# Reshaping a minibinder for a glycyltransferase

The target is (2E)-enoyl-[ACP] glycyltransferase from Archangiaceae.

Target sequence: MFDEVRLKRRIEGKQALLDEVLKPYKPNCHYLKSAFVEYTDDAISSLTSGQPSTGVMTAWGQFSIPESCYIAATGHFNAVEYNICYNQLGYYLLAECFQHRLLAPALDWTYSEYLHRQLPDCLIVEFSSAFRKPINSLDFQGMVSFDVVKVKSKATFIQTSCSFSDAQGGRAEGGALLALLHNTAAPRK

Starting binder: HKYFLFANGQLQEMPDMGPEGERLMRRLESLVKRLRRTKRRLRVARSTGAAPKEIKRLEDEVDDLEDQIVDTLSKIMKLARAAQ

Predicted structure:
């Protein structure tokens, strides 16, 4: 049952940080309403070990999509909304990681550098989703976990997993491969 | 023929990057498909107890494909920025 208890830390959600992360999204597309991050003390060493480690670096979020940004409301969480919600929670997790240096020494951008790189340098290479049971888009929760970190010469890959659920047993799950590009050519000001 | 890439936190229509951009996008698609297949083979090899050198070979292939994807993405993004 228990193999070993690891010390887990929690970074309580900060509205100012969330607002800053979501600033690039139109106001009616701020679907992530609150979030917090949990991580274990050995998270980065586990993530860089070459084997998947789930639950060592995770963001949890509360979501509401009262109105779809592109189609008349169906009342059900769909694949486009899944992608948007994944991105918003994933960006929040990255923001907290860089603010607290949780990815050091693998990747040690400052928080200010992350904000400049959030859009141009943080790319999704591969994305998957499975919709198990319909989710009420008005009130649901989500999770994004970093599972593997691999440092390459020009980018850091992060393999992630995610899931969304509501109180009525609605559920969707999947993952994405992120590439965080190492742009070293331009000076920062 | 228009290309779309998940970049900048959302699905983006890529600008017209010319024939080199089209070639790089096709290469990216091919590399991602190969990465998926190789990762699947690696999962099967680990779960069925394949020889350690076969597991290593698949791990090395995954690593090589990831390097090529990063290089290809970097080139695409440079062309896309120049086209805007």
């Amino acid at each position: 049952m228990f193999d070993e208890v690891r010390l887990k830390r929690r970074i309580e959600g900060k509205q100012a940080l969330l607002d800053e992360v979501l600033k690039p999204y139109k106001p009616n597309c701020h679907y992530l309403k609150s979030a917090f991050v949990e991580y274990t003390d050995d998270a980065i060493s586990s993530l860089t070990s070459g084997q998947p480690s789930t639950g060592v670096m995770t963001a949890w979020g509360q979501f509401s999509i009262p109105e779809s940004c592109y189609i008349a409301a169906t009342g059900h969480f769909n694949a486009v909304e899944y992608n948007i919600c994944y991105n918003q929670l994933g960006y929040y997790l990255l923001a907290e990681c860089f603010q607290h240096r949780l990815l050091a020494p693998a990747l040690d951008w400052t928080y200010s550098e992350y904000l400049h790189r959030q859009l141009p340098d943080c790319l999704i290479v591969e994305f998957s989703s499975a919709f198990r049971k319909p989710i009420n888009s008005l009130d649901f929760q989500g999770m994004v976990s970093f599972d593997v970190v691999k440092v390459k010469s020009k980018a850091t890959f992060i393999q992630t997993s995610c899931s969304f659920s509501d109180a009525q047993g609605g559920r969707a799950e999947g993952g994405a491969l992120l590439a965080l590009l190492h742009n070293t050519a331009a000076p920062r000001k | 023929h228009k290309y779309f890439l998940f970049a900048n936190g959302q699905l983006q229509e890529m600008p017209d990057m010319g024939p080199e951009g089209e070639r790089l996008m096709r290469r990216l698609e091919s590399l991602v498909k190969r990465l998926r297949r190789t990762k699947r083979r690696l999962r099967v090899a680990r779960s069925t107890g394949a020889a350690p050198k076969e597991i290593k070979r698949l791990e090395d292939e995954v690593d090589d494909l990831e390097d090529q994807i990063v290089d290809t993405l970097s080139k695409i993004m440079k062309l896309a920025r120049a086209a805007q």

All structures and binding outcomes here are computed predictions, not measurements.

## 1. E66I, V70Y and L73I

On the binder's second helix, E66 forms salt bridges with target K150 and K152 and lies against F157. V70 rests on target K154, A155 and F157, while L73 grazes target L123, V125 and A179. The variant ranks far worse than the start, which remains the running best. No reliable binding arrangement emerges, and the three effects cannot be separated.

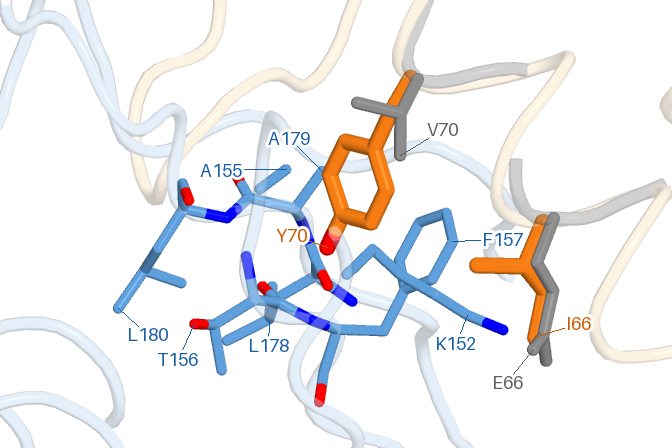
V70Y and E66I are overlaid on the earlier pose near target K152, A155 and F157, with old side chains gray, new ones orange and target residues blue. Dashes in these pictures mark polar contacts in a single prediction; only those that persist from model to model count as bonds in the text.

## 2. E66I

Alone, this change removes the glutamate pairing with target K150 and K152. Predicted binding is reduced, and the binder's placement is uncertain. Lost charge may contribute, as may shape: isoleucine branches at its beta carbon, close to the backbone, which can be awkward in a helix.

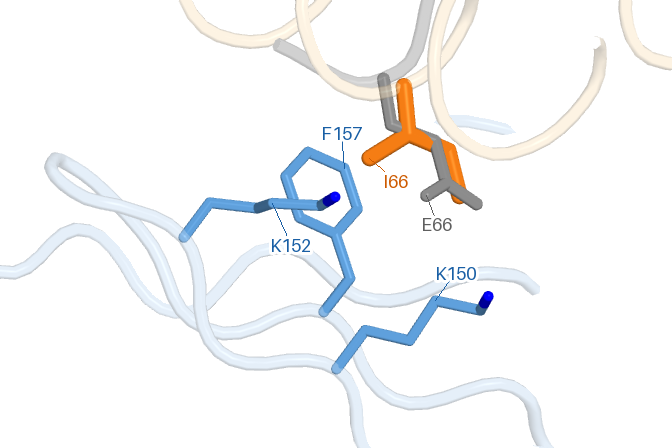
E66I is shown beside target K150, K152 and F157.

## 3. K33S

K33, on the binder's first helix, has no lasting target contact. Predicted binding is essentially unchanged, so the start is retained. Serine finds no partner either, which probably explains the tolerance, although binder D63 gains a salt bridge to target K150.

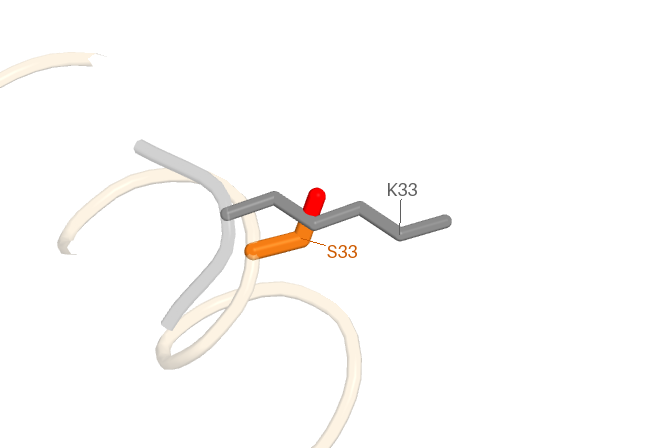
K33S appears with no target residue close enough to draw.

## 4. R36M, D67Y and M77L

Binder R36 pairs with target E126, binder D67 pairs with target K152, and binder M77 leans on target L123. Together the changes score below the running best. The model offers no dependable pose; removing two salt bridges at once is one possible cause.

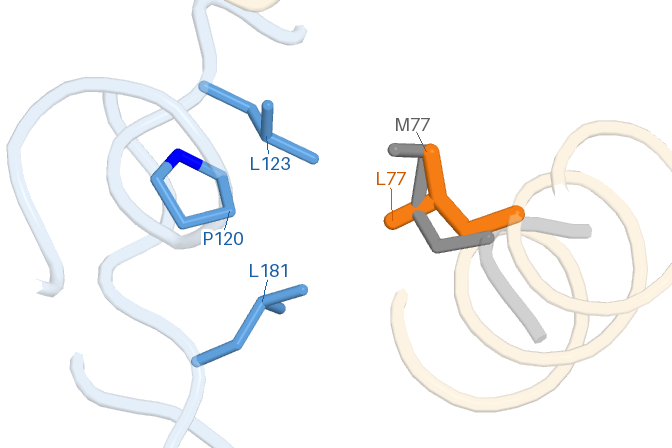
M77L is shown among target P120, L123 and L181.

## 5. R36A

This change trims the first-helix arginine that lies along target E126 and pairs with its charge. The variant ranks about level and is not kept. Alanine only brushes E126, while binder D63 picks up target K150, suggesting that the arginine's salt bridge is dispensable here.

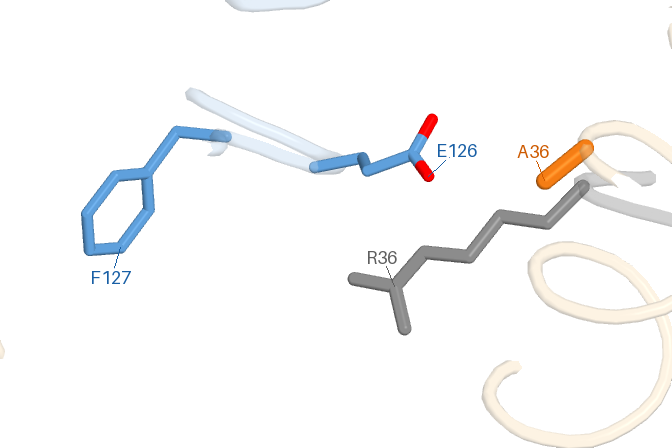
R36A is shown near target E126 and F127.

## 6. F6L, K39R and V70P

In the binder's first strand, F6 contacts target I124 through packing and a backbone hydrogen bond. K39 hydrogen-bonds to target Q159, and V70 sits against target K154, A155 and F157. Predicted binding hardly moves, and the running best stays.

L6 makes only light contact, while R39 and P70 keep their predecessors' partners. Proline usually disrupts helices, but its compactness may suit this spot. Contacts gained and lost elsewhere may also offset each other.

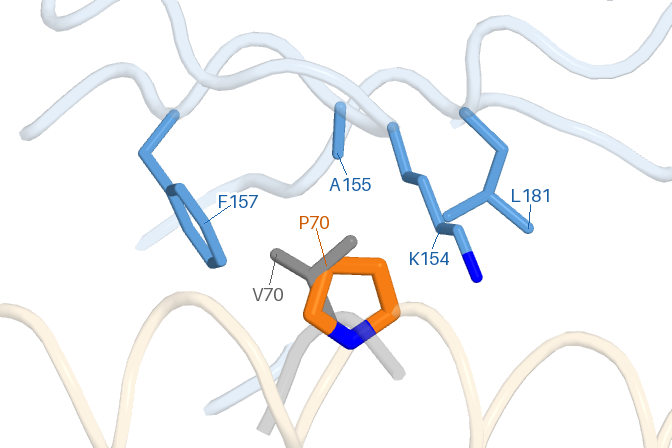
V70P is shown with target K154, A155, F157 and L181.

## 7. K56D

This change reverses a charge on the binder's second helix, where K56 has no regular target partner. The variant scores alongside the running best and is set aside. Aspartate also stays out of contact, so the charge here seems unimportant.

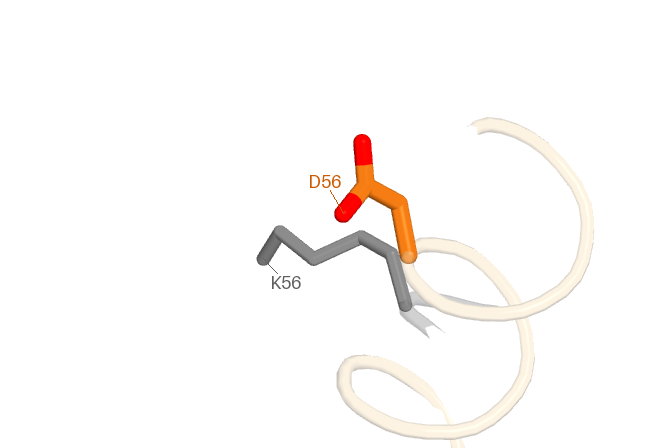
K56D is shown with no target residue within drawing range.

## 8. R36Y, I69V and V70F

Binder R36 pairs with target E126, while binder I69 and V70 both touch target F157, with V70 also meeting K154 and A155. The changes are expected to hurt greatly. No trustworthy pose results. Crowding by the ring at position 70 is plausible, though that change is not isolated.

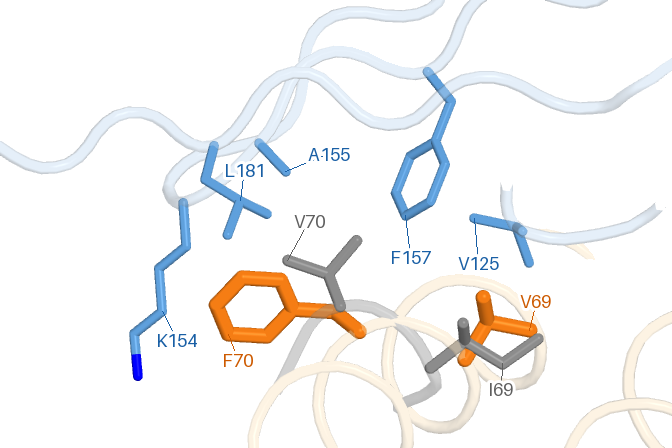
V70F and I69V are shown near target V125, A155 and F157.

## 9. R36A, E66D and I69Y

Binder R36 bridges to target E126, E66 to target K150 and K152, and I69 touches target F157. Predicted binding is sharply reduced, leaving no well-defined complex. Since R36A alone is neutral, suspicion falls on the shorter acid at 66, the larger ring at 69, or both.

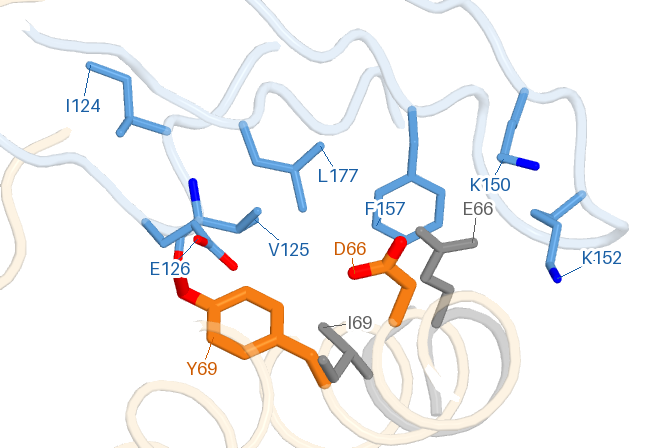
E66D and I69Y are shown with target V125, K150, K152 and F157.

## 10. E66V

Valine replaces the binder glutamate that meets target K150, K152 and F157. The variant scores far below the running best and cannot be placed reliably. Like isoleucine, valine is beta-branched, and it may give up the salt bridges without reaching far enough to compensate through packing.

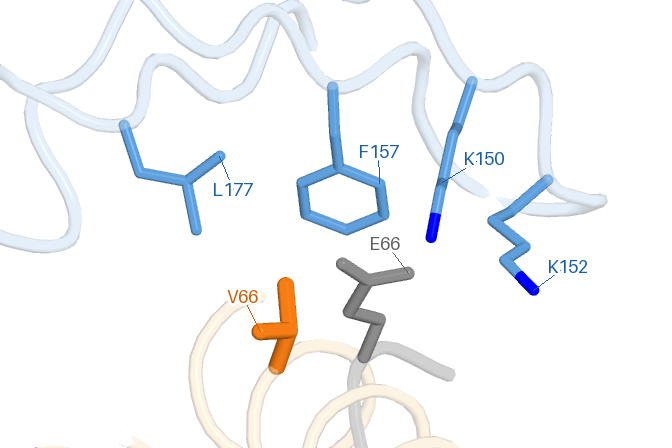
E66V is shown beside target K150, K152, F157 and L177.

## 11. L5K and D67E

Binder L5, in the first strand, has no persistent target contact; D67, on the second helix, forms a salt bridge with target K152. Predicted binding is improved, and both changes enter the running best.

E67 lies along target K152 and hydrogen-bonds to S153, including its backbone, although binder D63 loses a hydrogen bond to K152. As K5 remains unengaged, glutamate's extra reach toward this loop is a plausible explanation, but neither change is tested alone.

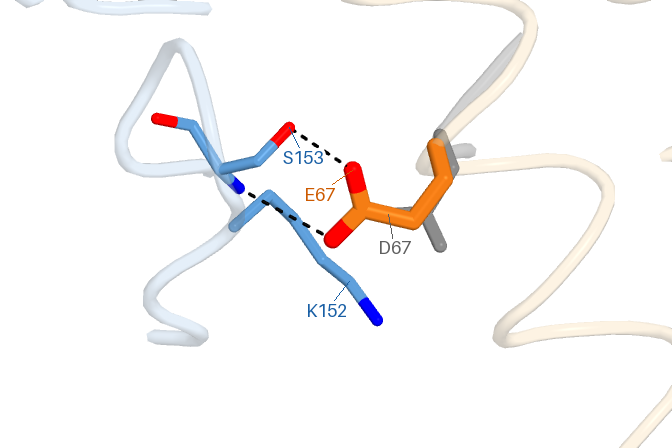
D67E is shown next to target K152 and S153.

## 12. E66F

In the running best, E66 pairs with target K150 and K152 and touches F157. With phenylalanine, the modelled interaction gets much weaker. The ring contacts all three plus target L177, but the binder shifts and its R81 loses a salt bridge to target D121. In this design, the ring may fit only at the expense of contacts elsewhere.

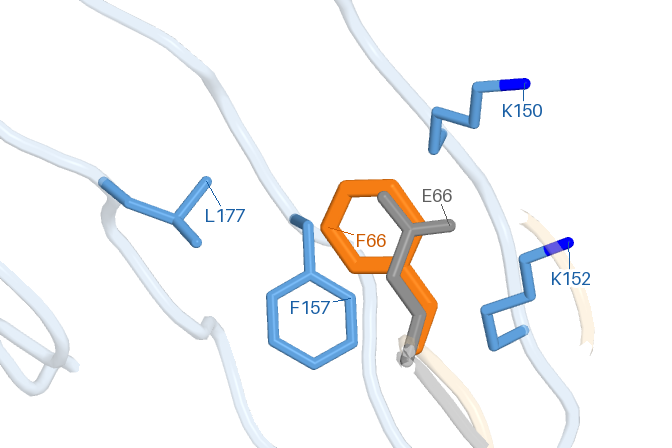
E66F is shown among target K150, K152, F157 and L177.

## 13. I69D

Binder I69 presses against target F157. Aspartate ranks far worse, with no convincing pose. A likely reason is that a charged group pays to shed water beside an aromatic ring and supplies little hydrophobic contact in return.

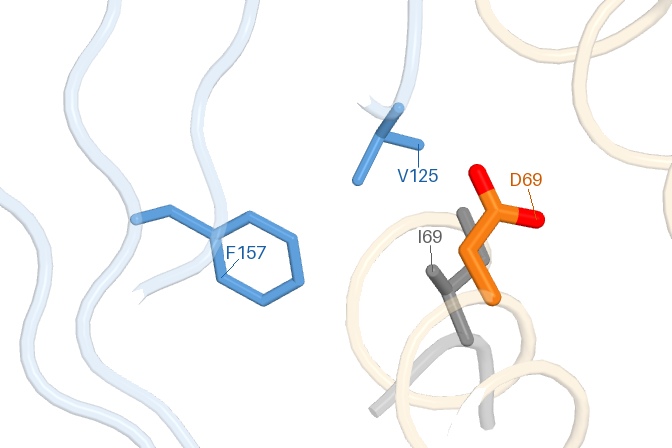
I69D is shown with target V125 and F157.

## 14. V70G

This change removes the binder side chain touching target K152, K154, A155 and F157. The modelled interaction gets stronger, and G70 joins the running best.

Glycine merely skims the last three residues, the binder repositions, and several contacts disappear, including binder R81's bridge to target D121. The contacts alone do not explain the gain. Less bulk may let the helix settle more comfortably against the target.

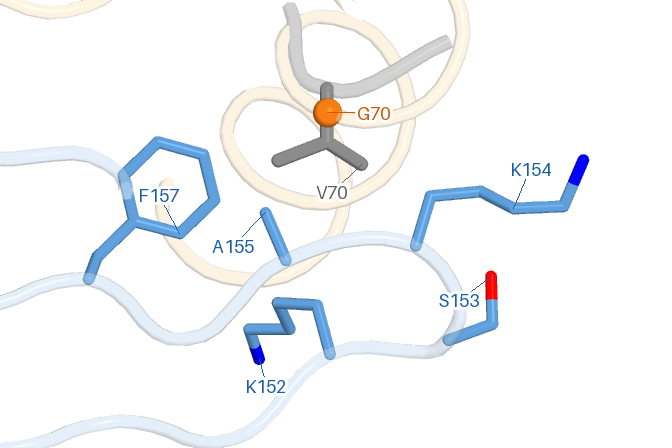
V70G is shown near target K152, K154, A155 and F157.

## 15. E67L and G70Y

Binder E67 hydrogen-bonds to target S153, and G70 lightly touches target K154, A155 and F157. The pair scores far below the running best, with its placement unresolved. Leucine's side chain cannot form those hydrogen bonds, and tyrosine may crowd the loop; either could matter.

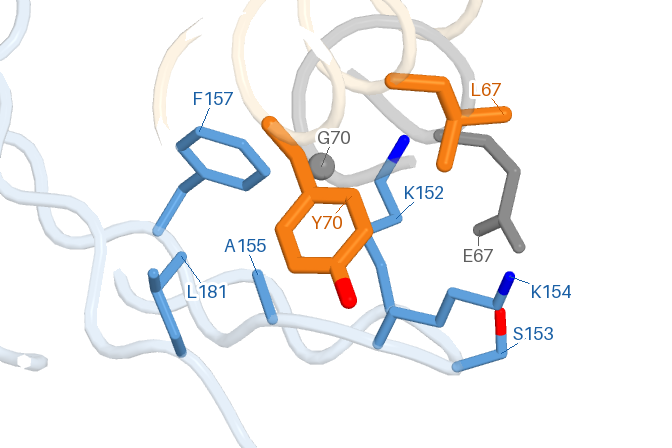
G70Y and E67L are shown with target K152, S153, K154 and F157.

## 16. R43A, E66L and I69L

Binder R43, on the first helix, lacks a stable partner. E66 pairs with target K150 and touches K152 and F157, while I69 contacts target F157. The combination is expected to help and becomes the running best.

A43 stays unengaged, L66 nestles against target K150, K152 and F157, and L69 reaches both target V125 and F157. Binder L73 also gains contact with F157, and binder K39 forms a salt bridge with target E126. Leucine favors helices and may suit the ring and the lysines' hydrocarbon stems, but no single change can take the credit.

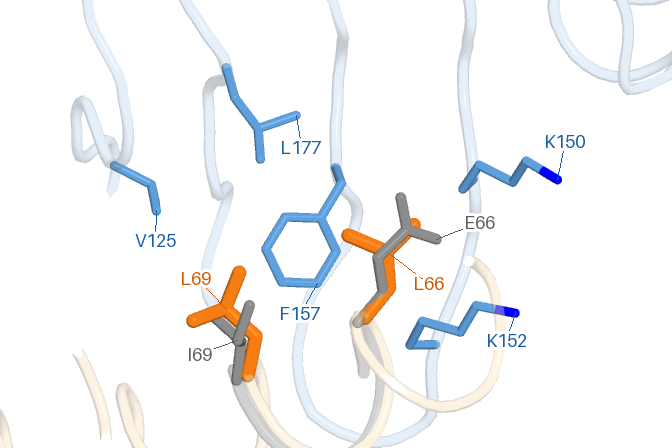
E66L and I69L are shown against target V125, K150, K152 and F157.

## 17. N8K and L66F

N8, in a binder loop, touches target P24, and L66 rests on target K150, K152 and F157. Predicted binding is about unchanged, so neither change is kept.

K8 loses the contact, while F66 adds target L177. Binder D71 gains a salt bridge to target K154, and binder K39 loses one to target E126. The ring seems better tolerated than in variant 12, perhaps because G70 leaves room to adjust, though other positions differ too.

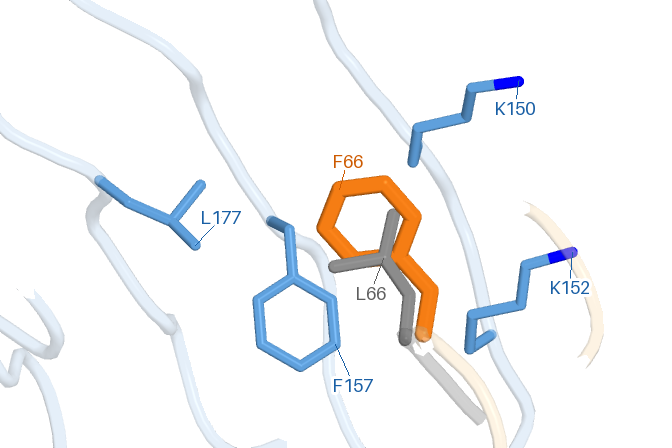
L66F is shown beside target K150, K152, F157 and L177.

## 18. L69I

This change restores isoleucine where binder L69 touches target V125 and F157. The variant ranks about the same, and L69 stays. I69 retains only F157, and binder L73 loses contact with that ring. Either aliphatic residue appears adequate, so I69L alone probably does not explain variant 16.

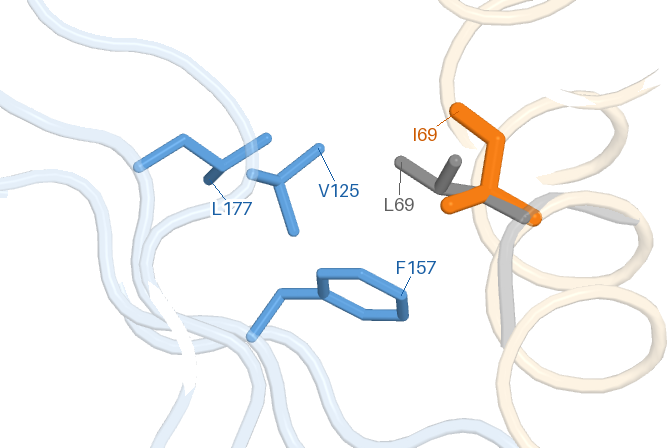
L69I is shown near target V125, F157 and L177.

## What the predictions favor

The overall best is variant 16, carrying L5K, R43A, E66L, D67E, I69L and V70G. It ranks far better than the start, with a confidently predicted interface.

Final binder: HKYFKFANGQLQEMPDMGPEGERLMRRLESLVKRLRRTKRRLAVARSTGAAPKEIKRLEDEVDDLLEQLGDTLSKIMKLARAAQ

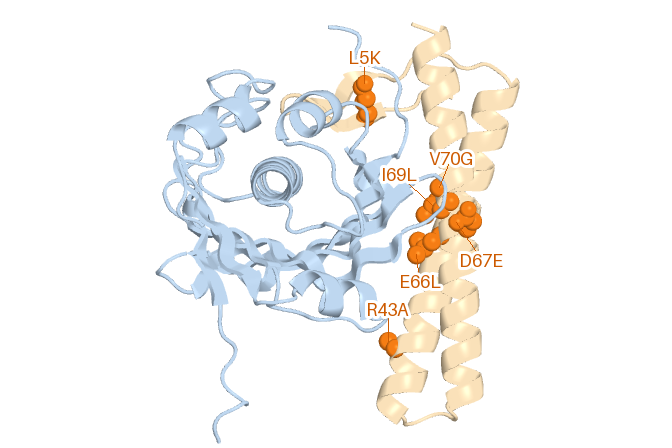
The final complex shows the target in pale blue and the binder in pale orange, with side chains that differ from the start as orange spheres.

The predictions favor a hydrophobic face on the binder's second helix: L66, L69 and L73 gather around target F157, and M77 covers target L123 and L181. Position 69 accepts leucine or isoleucine, while position 70 does best with glycine. Polar contacts border this face, with binder D63 pairing with target K150 and K152, E67 hydrogen-bonding to target S153, and R36 and K39 meeting target E126. Binder positions 33 and 56 appear to matter little.

The predictions argue against beta-branched residues at binder position 66 and aspartate at 69, and phenylalanine at 66 depends on its surroundings. Aromatic rings at 70 are also best avoided: although they appear only alongside other changes, every variant carrying one ranks far worse.